Q: The target is EthD, the ethyl tert-butyl ether degradation protein from a Rhodobiaceae bacterium: MIKLSFCLTRKSHLSRSEFQDYWINKHAPLVKSVSKDLKILKYDQIHCQNFDYLDTLRRARVPEGDFPHDYDGIAELYWGSWNIFKNINNEKKSRDAARLLWEDESKFINFHKSPQMFSNIKEIF

The starting antibody Fv is: VH: EVQLVESGGGLVQPGGSLRLSCAASGFTSSNYAMHWVRQAPGKGLEWVASIDVKEGTTSYADSVKGRFTISADTSKNTAYLQMNSLRAEDTAVYYCARREAALFLYWGQGTLVTVSS VL: DIQMTQSPSSLSASVGDRVTITCRASQSIDNDLAWYQQKPGKAPKLLIYSAFLLQSGVPSRFSGSRSGTDFTLTISSLQPEDFATYYCQQTYDGLYTFGQGTKVEIK

Predicted starting complex, target first:
């Protein structure tokens, strides 16, 4: 099983709440509607929050200077294997589904500040 | 269905005041930034002000700073533009607009403000 | 502040013509540009977002392109309902600057 993590930065003129509301209420149903065409097994939205104590945790590891870039959310998508993911683009309806998601993302995501990464999962407990 | 309805436009003398209202319907307006965009007769579009109720922030174009105040009443699902010290150059159709994400997707039909002696 | 310079200010065209309108940003704005259509007495209508992408319900004769800070709206075959004023808008920062507009008139 492989995972894509998409660490999301909102477009600069959106508030975090505008971003997160669009993401769960407009974008999430769209992902669900095309999940079979894209062979997505699981989709999680991780909504970043400003809970107290975070700066204390951060300062313990970064004693001086600015903290690393904050994200507004993390999208986590899962496929059965790398071969399954690689072969998605062989079908037109899968390409159309991927384009649909990309088009919607361009309304609210700052792509330049939103890294994506593939990973294997190592479950420790 | 999303609707935005402006009201409160009219004729006013220079130096006068006017309050515009934007009544929203079709869901909760406090979940979105609300905007005013104006258009002088025969001219282009000019963004004027925005309010984000959840973040408690307001923004204004330089041309109106200190004279205009944007506010909201979430219980009435309504945004307001208080316009003071009006000048002839403030004569315009004033549109209420709502963004969906980064886009001005929803607009009202506008209300005319005429500033004239 | 980001300034949006739109040209031409007006043009005359016939039904079936290919029409091109340009908009230049005073700095890099990535693909954060929208195009609107406005008919007399009506509110603006979103046509294109992210420089290239058609809003739902917009006919495929409309298209957008970008070269650096120069953005183009193209109407491949002008229809009677396309006679209107067109505006670009930067969606890069919180000032939401519009271009001056291009009026497309019947020849």
């Amino acid at each position: 099983m492989i995972k894509l993590s998409f660490c999301l930065t909102r477009k600069s003129h959106l508030s975090r709440s505008e971003f997160q509301d669009y993401w769960i209420n407009k974008h999430a149903p769209l992902v669900k509607s095309v999940s079979k065409d894209l062979k997505i097994l699981k989709y999680d939205q991780i909504h970043c929050q400003n809970f107290d104590y975070l700066d204390t945790l951060r300062r313990a590891r970064v004693p001086e200077g600015d903290f690393p870039h904050d994200y507004d959310g993390i999208a986590e998508l899962y496929w059965g294997s790398w071969n399954i993911f690689k072969n998605i683009n062989n079908e037109k309806k899968s390409r159309d589904a991927a384009r649909l998601l990309w088009e919607d993302e361009s309304k609210f995501i700052n792509f330049h500040k939103s890294p994506q990464m593939f990973s294997n999962i190592k479950e420790i407990f | 269905e999303v609707q935005l309805v402006e009201s409160g436009g009219g004729l006013v003398q220079p130096g006068g005041s006017l309050r515009l209202s934007c009544a929203a319907s079709g869901f909760t307006s406090s979940n979105y930034a609300m905007h005013w965009v104006r258009q002088a007769p025969g001219k282009g579009l000019e963004w004027v002000a925005s309010i984000d109720v959840k973040e408690g922030t307001t923004s204004y174009a330089d041309s109106v700073k200190g004279r205009f105040t944007i506010s909201a009443d979430t219980s009435k699902n309504t945004a307001y533009l208080q316009m003071n010290s009006l000048r002839a150059e403030d004569t315009a159709v004033y549109y209420c607009a709502r963004r969906e994400a980064a886009l001005f997707l929803y607009w009202g039909q506008g209300t005319l403000v005429t500033v004239s002696s | 502040d980001i300034q949006m310079t739109q040209s031409p200010s007006s043009l005359s065209a016939s039904v079936g013509d290919r029409v091109t309108i340009t908009c230049r940003a005073s700095q890099s704005i990535d693909n954060d540009l929208a195009w609107y259509q406005q008919k007399p007495g009506k509110a603006p209508k979103l046509l294109i977002y992210s420089a290239f992408l058609l809003q739902s319900g917009v006919p495929s004769r409309f298209s957008g392109s970008r070269s650096g800070t120069d953005f183009t709206l193209t109407i491949s075959s002008l229809q009677p309902e396309d006679f209107a004023t067109y505006y670009c808008q930067q969606t890069y920062d919180g000032l939401y600057t519009f271009g001056q507009g291009t009026k497309v008139e019947i020849k």

A: All structures and binding changes here are computed predictions, not laboratory measurements.

Q: True or false: L:Y49D strengthens binding to the target.

A: False; predicted binding gets weaker. This light-chain framework position trades an aromatic ring for a short acid, but neither design docks convincingly, so contacts offer no explanation. Numbering is sequential along each chain: H: means heavy, L: means light, and unprefixed residues are the target's.

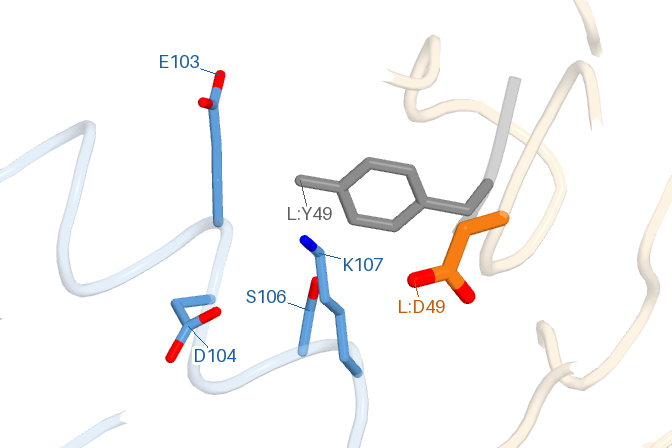
L:Y49D near the target's E103, D104, S106 and K107, with the old side chain gray, the new one orange and target residues blue. Here and below, any dashes link polar atoms that lie close in one sampled model; a bond that most other predictions lack is treated as absent in the text.

Q: What's the verdict on H:R99G?

A: Unfavourable, with weaker predicted binding. CDR-H3 loses a positive charge and gains flexibility, but the docking is again too uncertain to interpret. The starting design remains the parent.

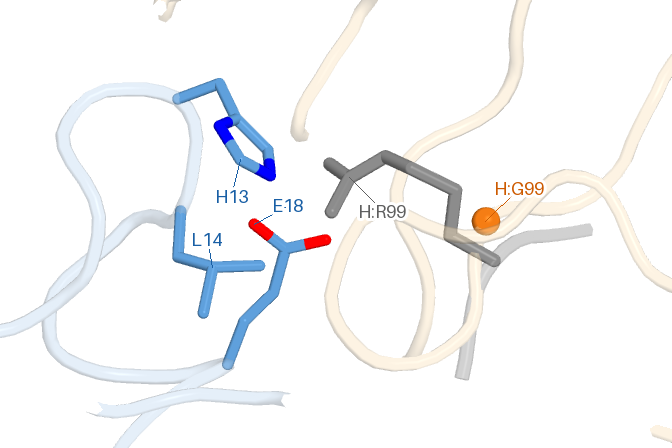
H:R99G near the target's H13, L14 and E18.

Q: Give me a call on H:A101V: keep, cut, or indifferent?

A: Keep; predicted binding improves. With alanine there is no reliable binding mode, whereas valine settles against L14, Y22, K107 and F108. Its extra methyl groups probably anchor CDR-H3 in this largely hydrophobic pocket. This becomes the parent.

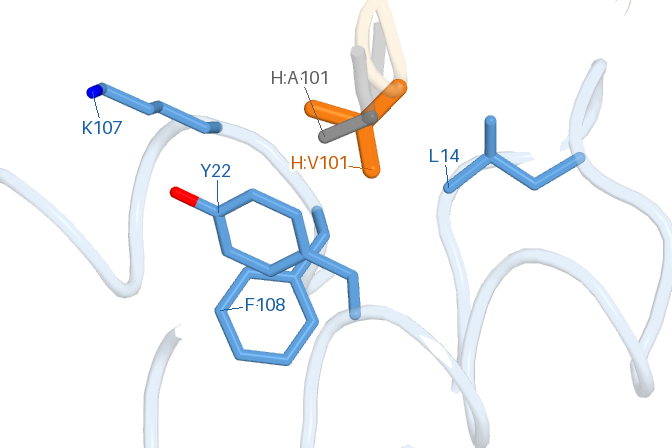
H:A101V with the target's L14, Y22, K107 and F108.

Q: If we introduce L:L53I and L:T91I, should we expect the binder to improve?

A: Yes, a large improvement is expected. In CDR-L2, L:I53 rests against W102 and E103, as leucine does. In CDR-L3, L:I91 retains threonine's backbone hydrogen bond to H13 and adds nonpolar contact with that histidine. Elsewhere, H:A102 gains packing and a backbone-to-backbone bond with K107, while L:F52 leaves W102. Snugger packing may explain the gain, though neither mutation is isolated. Both carry forward.

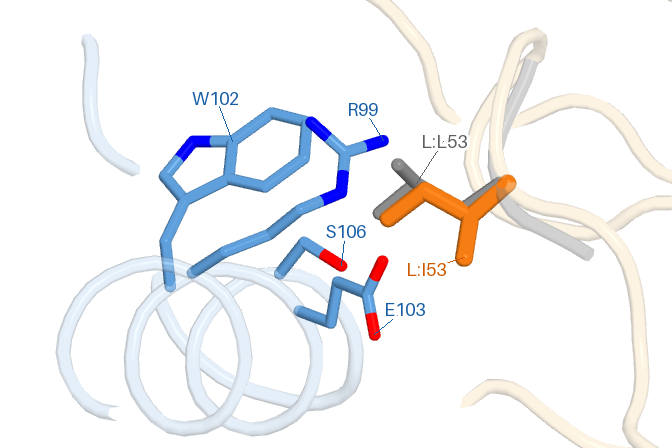
L:L53I with the target's R99, W102, E103 and S106.

Q: Tell me plainly whether combining H:R99D, H:V101T and L:Y92L helps or harms binding.

A: It harms predicted binding badly, leaving no dependable docking. In the parent, H:R99 lies against H13 and forms a salt bridge with E18, H:V101 fills its pocket, and the L:Y92 backbone bonds to S12. An acid facing E18 and a hydroxyl in the hydrophobic pocket are both plausible causes.

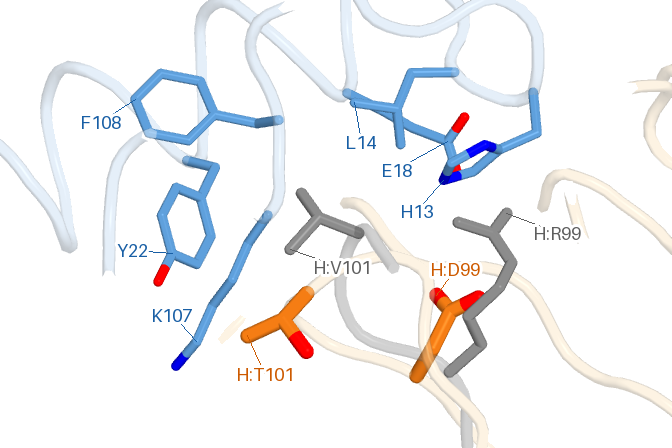
H:V101T and H:R99D near the target's H13, L14, E18, Y22, K107 and F108.

Q: Does L:Y92D impair binding?

A: Yes, predicted binding is impaired. The backbone bond to S12 disappears and aspartate only grazes H13. L:D30 gains a hydrogen bond to H112, but the design is still dropped. Tyrosine may help hold CDR-L3 in position.

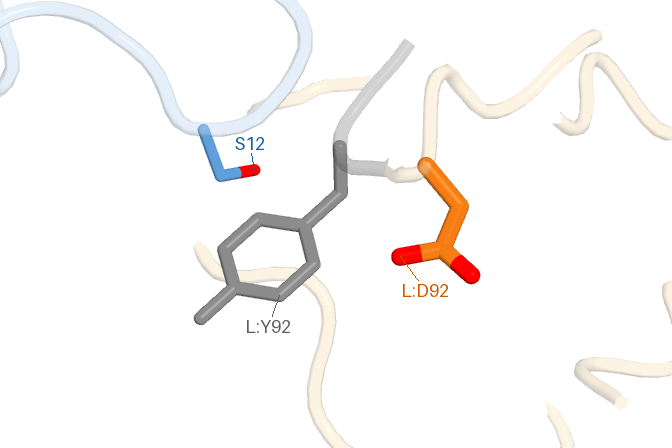
L:Y92D beside the target's S12.

Q: True or false: H:A102G strengthens binding.

A: False; modelled binding weakens. Alanine touches K107 and pairs backbones with it, while glycine merely brushes H13, L14 and E18. H:E55 also loses its bond to S17, and L:Y96 its contact with H13. Glycine's flexibility may unsettle CDR-H3, so alanine stays.

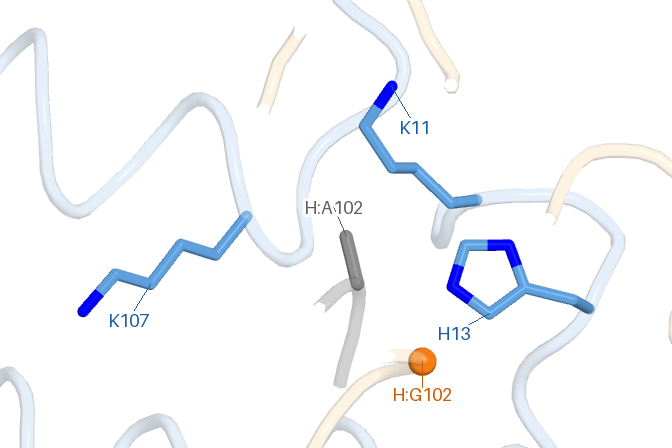
H:A102G with the target's K11, H13 and K107.

Q: What's the verdict on H:D52N, L:S50A and L:F52R together?

A: Favourable: predicted binding improves. In CDR-H2, H:D52 sits close to the like-charged E18; neutral asparagine makes little contact and probably relieves that repulsion. In CDR-L2, L:A50 replaces serine's hydrogen bonds to S106 with packing, and L:R52 skims W102, where phenylalanine has no lasting contact. New bonds link H:E55 to the E18 backbone and L:Y49 to the E103 backbone, and H:A102 reaches K11. The credit can't be divided, and all three enter the parent.

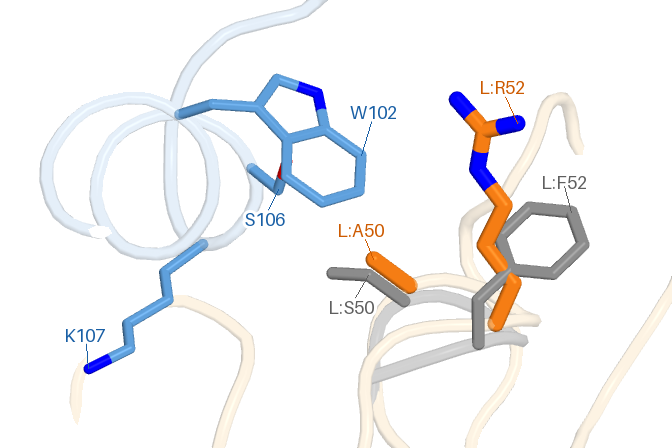
L:S50A and L:F52R with the target's W102, S106 and K107.

Q: Give me a call on L:Y92P: keep, cut, or indifferent?

A: Cut; predicted binding worsens sharply. Tyrosine's packing and backbone bond with S12 give way to faint contact with S12 and H13. Proline lacks an amide hydrogen and constrains the backbone, which may distort the loop. Although H:N52 gains a bond to E18, the H:Y32 bond to K26, the H:E55 bond to the E18 backbone and the H:A102 contact with K11 all go.

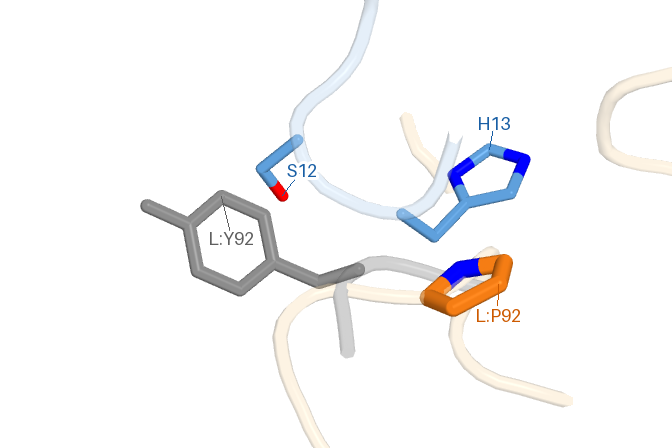
L:Y92P with the target's S12 and H13.

Q: If we introduce H:V101L, should we expect the binder to improve?

A: No, expect a steep decline. Leucine touches the same pocket residues but loses valine's backbone bond to H13. H:Y32 also lets go of K26, H:E55 of the E18 backbone, and H:A102 shifts from K11 to H13. The longer side chain probably displaces the loop, so valine stays.

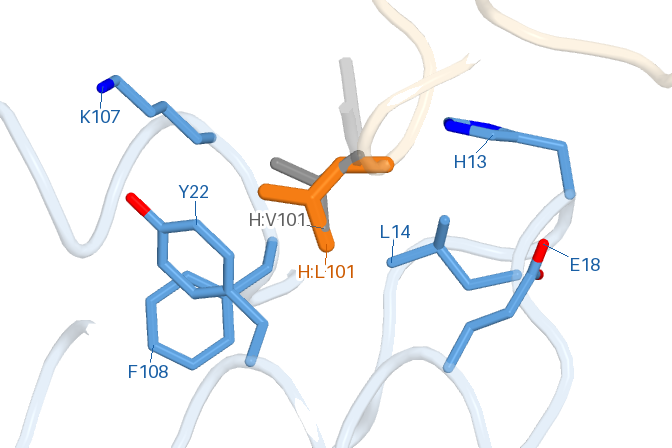
H:V101L with the target's H13, L14, E18, Y22, K107 and F108.

Q: Tell me plainly whether combining H:R99G, H:V101A and L:I91D helps or harms binding.

A: It harms predicted binding severely, and the docking becomes unreliable. The mutations remove the salt bridge to E18, shrink the pocket anchor and put an acid where isoleucine lies against H13. Any of these could contribute, and none is kept.

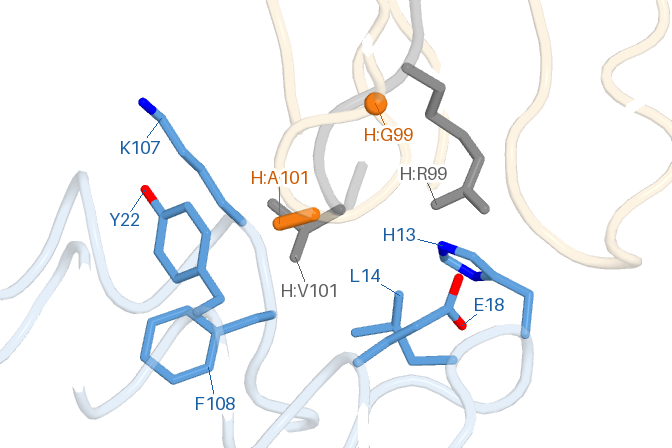
H:V101A and H:R99G near the target's H13, L14, E18, Y22, K107 and F108.

Q: Does H:E55S impair binding?

A: Yes, binding is predicted to fall. This CDR-H2 glutamate bonds to S15, S17 and the E18 backbone, while the shorter serine holds no stable contact. H:N31 picks up S17 and E18, but H:Y32 loses K26. Glutamate's bonds apparently outweigh the cost of sitting near the acidic D21, so it stays.

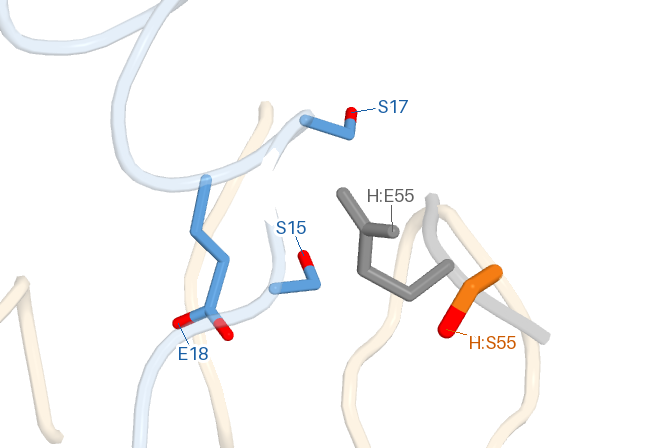
H:E55S with the target's S15, S17 and E18.

Q: True or false: L:N31K, L:Y92E and L:D93S together strengthen binding.

A: False; computed binding is weaker, and the parent stands. L:31, in CDR-L1, has no consistent contact either way, and L:93 only brushes H13 in both. L:E92 retains the backbone bond to S12 but swaps ring packing for another hydrogen bond, while H:A102 loses K11. The missing ring may matter, though this round doesn't isolate it.

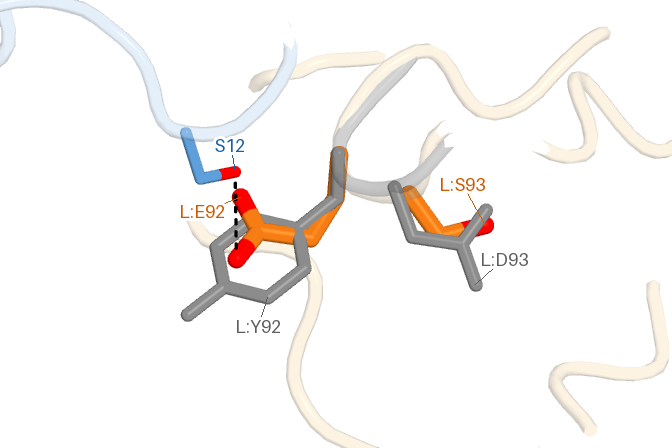
L:Y92E and L:D93S near the target's S12.

Q: What's the verdict on L:D30Y with L:I53L?

A: Unfavourable, with much weaker predicted binding. In CDR-L1, tyrosine leans against H112 in place of aspartate's hydrogen bond, while L:53 touches W102 and E103 either way. L:I91 loses its packing with H13, H:Y32 its bond to K26, and H:E55 its bond to the E18 backbone. The interface seems to shift, and either mutation could be responsible.

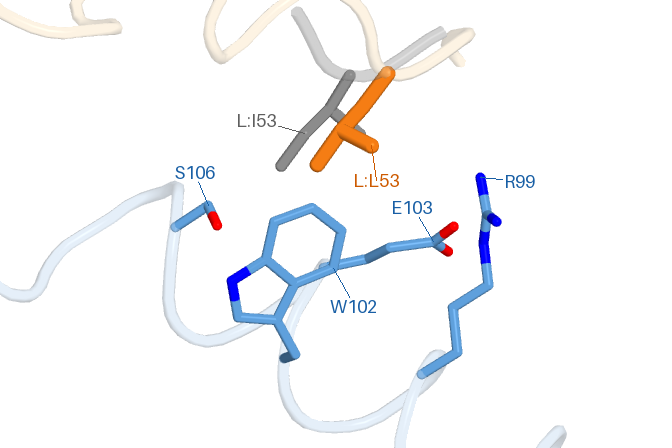
L:I53L with the target's R99, W102, E103 and S106.

Q: Which design is best overall?

A: The parent from round eight, carrying H:D52N, H:A101V, L:S50A, L:F52R, L:L53I and L:T91I. It has a confidently modelled interface and is predicted to bind far better than the start.

Its sequence is: VH: EVQLVESGGGLVQPGGSLRLSCAASGFTSSNYAMHWVRQAPGKGLEWVASINVKEGTTSYADSVKGRFTISADTSKNTAYLQMNSLRAEDTAVYYCARREVALFLYWGQGTLVTVSS VL: DIQMTQSPSSLSASVGDRVTITCRASQSIDNDLAWYQQKPGKAPKLLIYAARILQSGVPSRFSGSRSGTDFTLTISSLQPEDFATYYCQQIYDGLYTFGQGTKVEIK

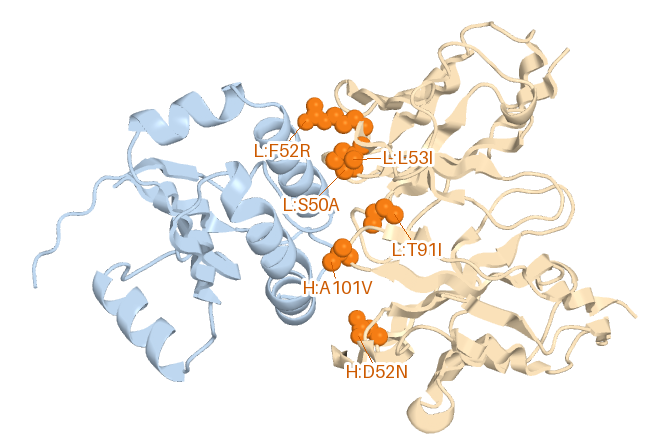
The whole final complex, target pale blue and binder pale orange, with side chains that differ from the start as orange spheres.

Q: What does this target want from a binder?

A: The predictions favour a compact hydrophobic anchor at H:101, among L14, Y22, K107 and F108, where valine beats both alanine and leucine. Beside it, they favour alanine over glycine at H:102, against K107.

Complementary charges surround this core: H:R99 with E18, H:K54 with D21, H:E100 with K26 and L:D32 with K11. Hydrogen bonds come from H:E55 to S15 and S17, H:Y32 to K26 and L:D30 to H112. Tyrosine is preferred at L:92, against S12. Isoleucines at L:91 and L:53, alanine at L:50 and a neutral H:52 also appear favourable, though only in combinations.

The predictions argue against glycine at H:99 or H:102, proline or aspartate at L:92, aspartate at L:49, shortening H:E55 to serine and, more tentatively, acids facing the side chain of E18.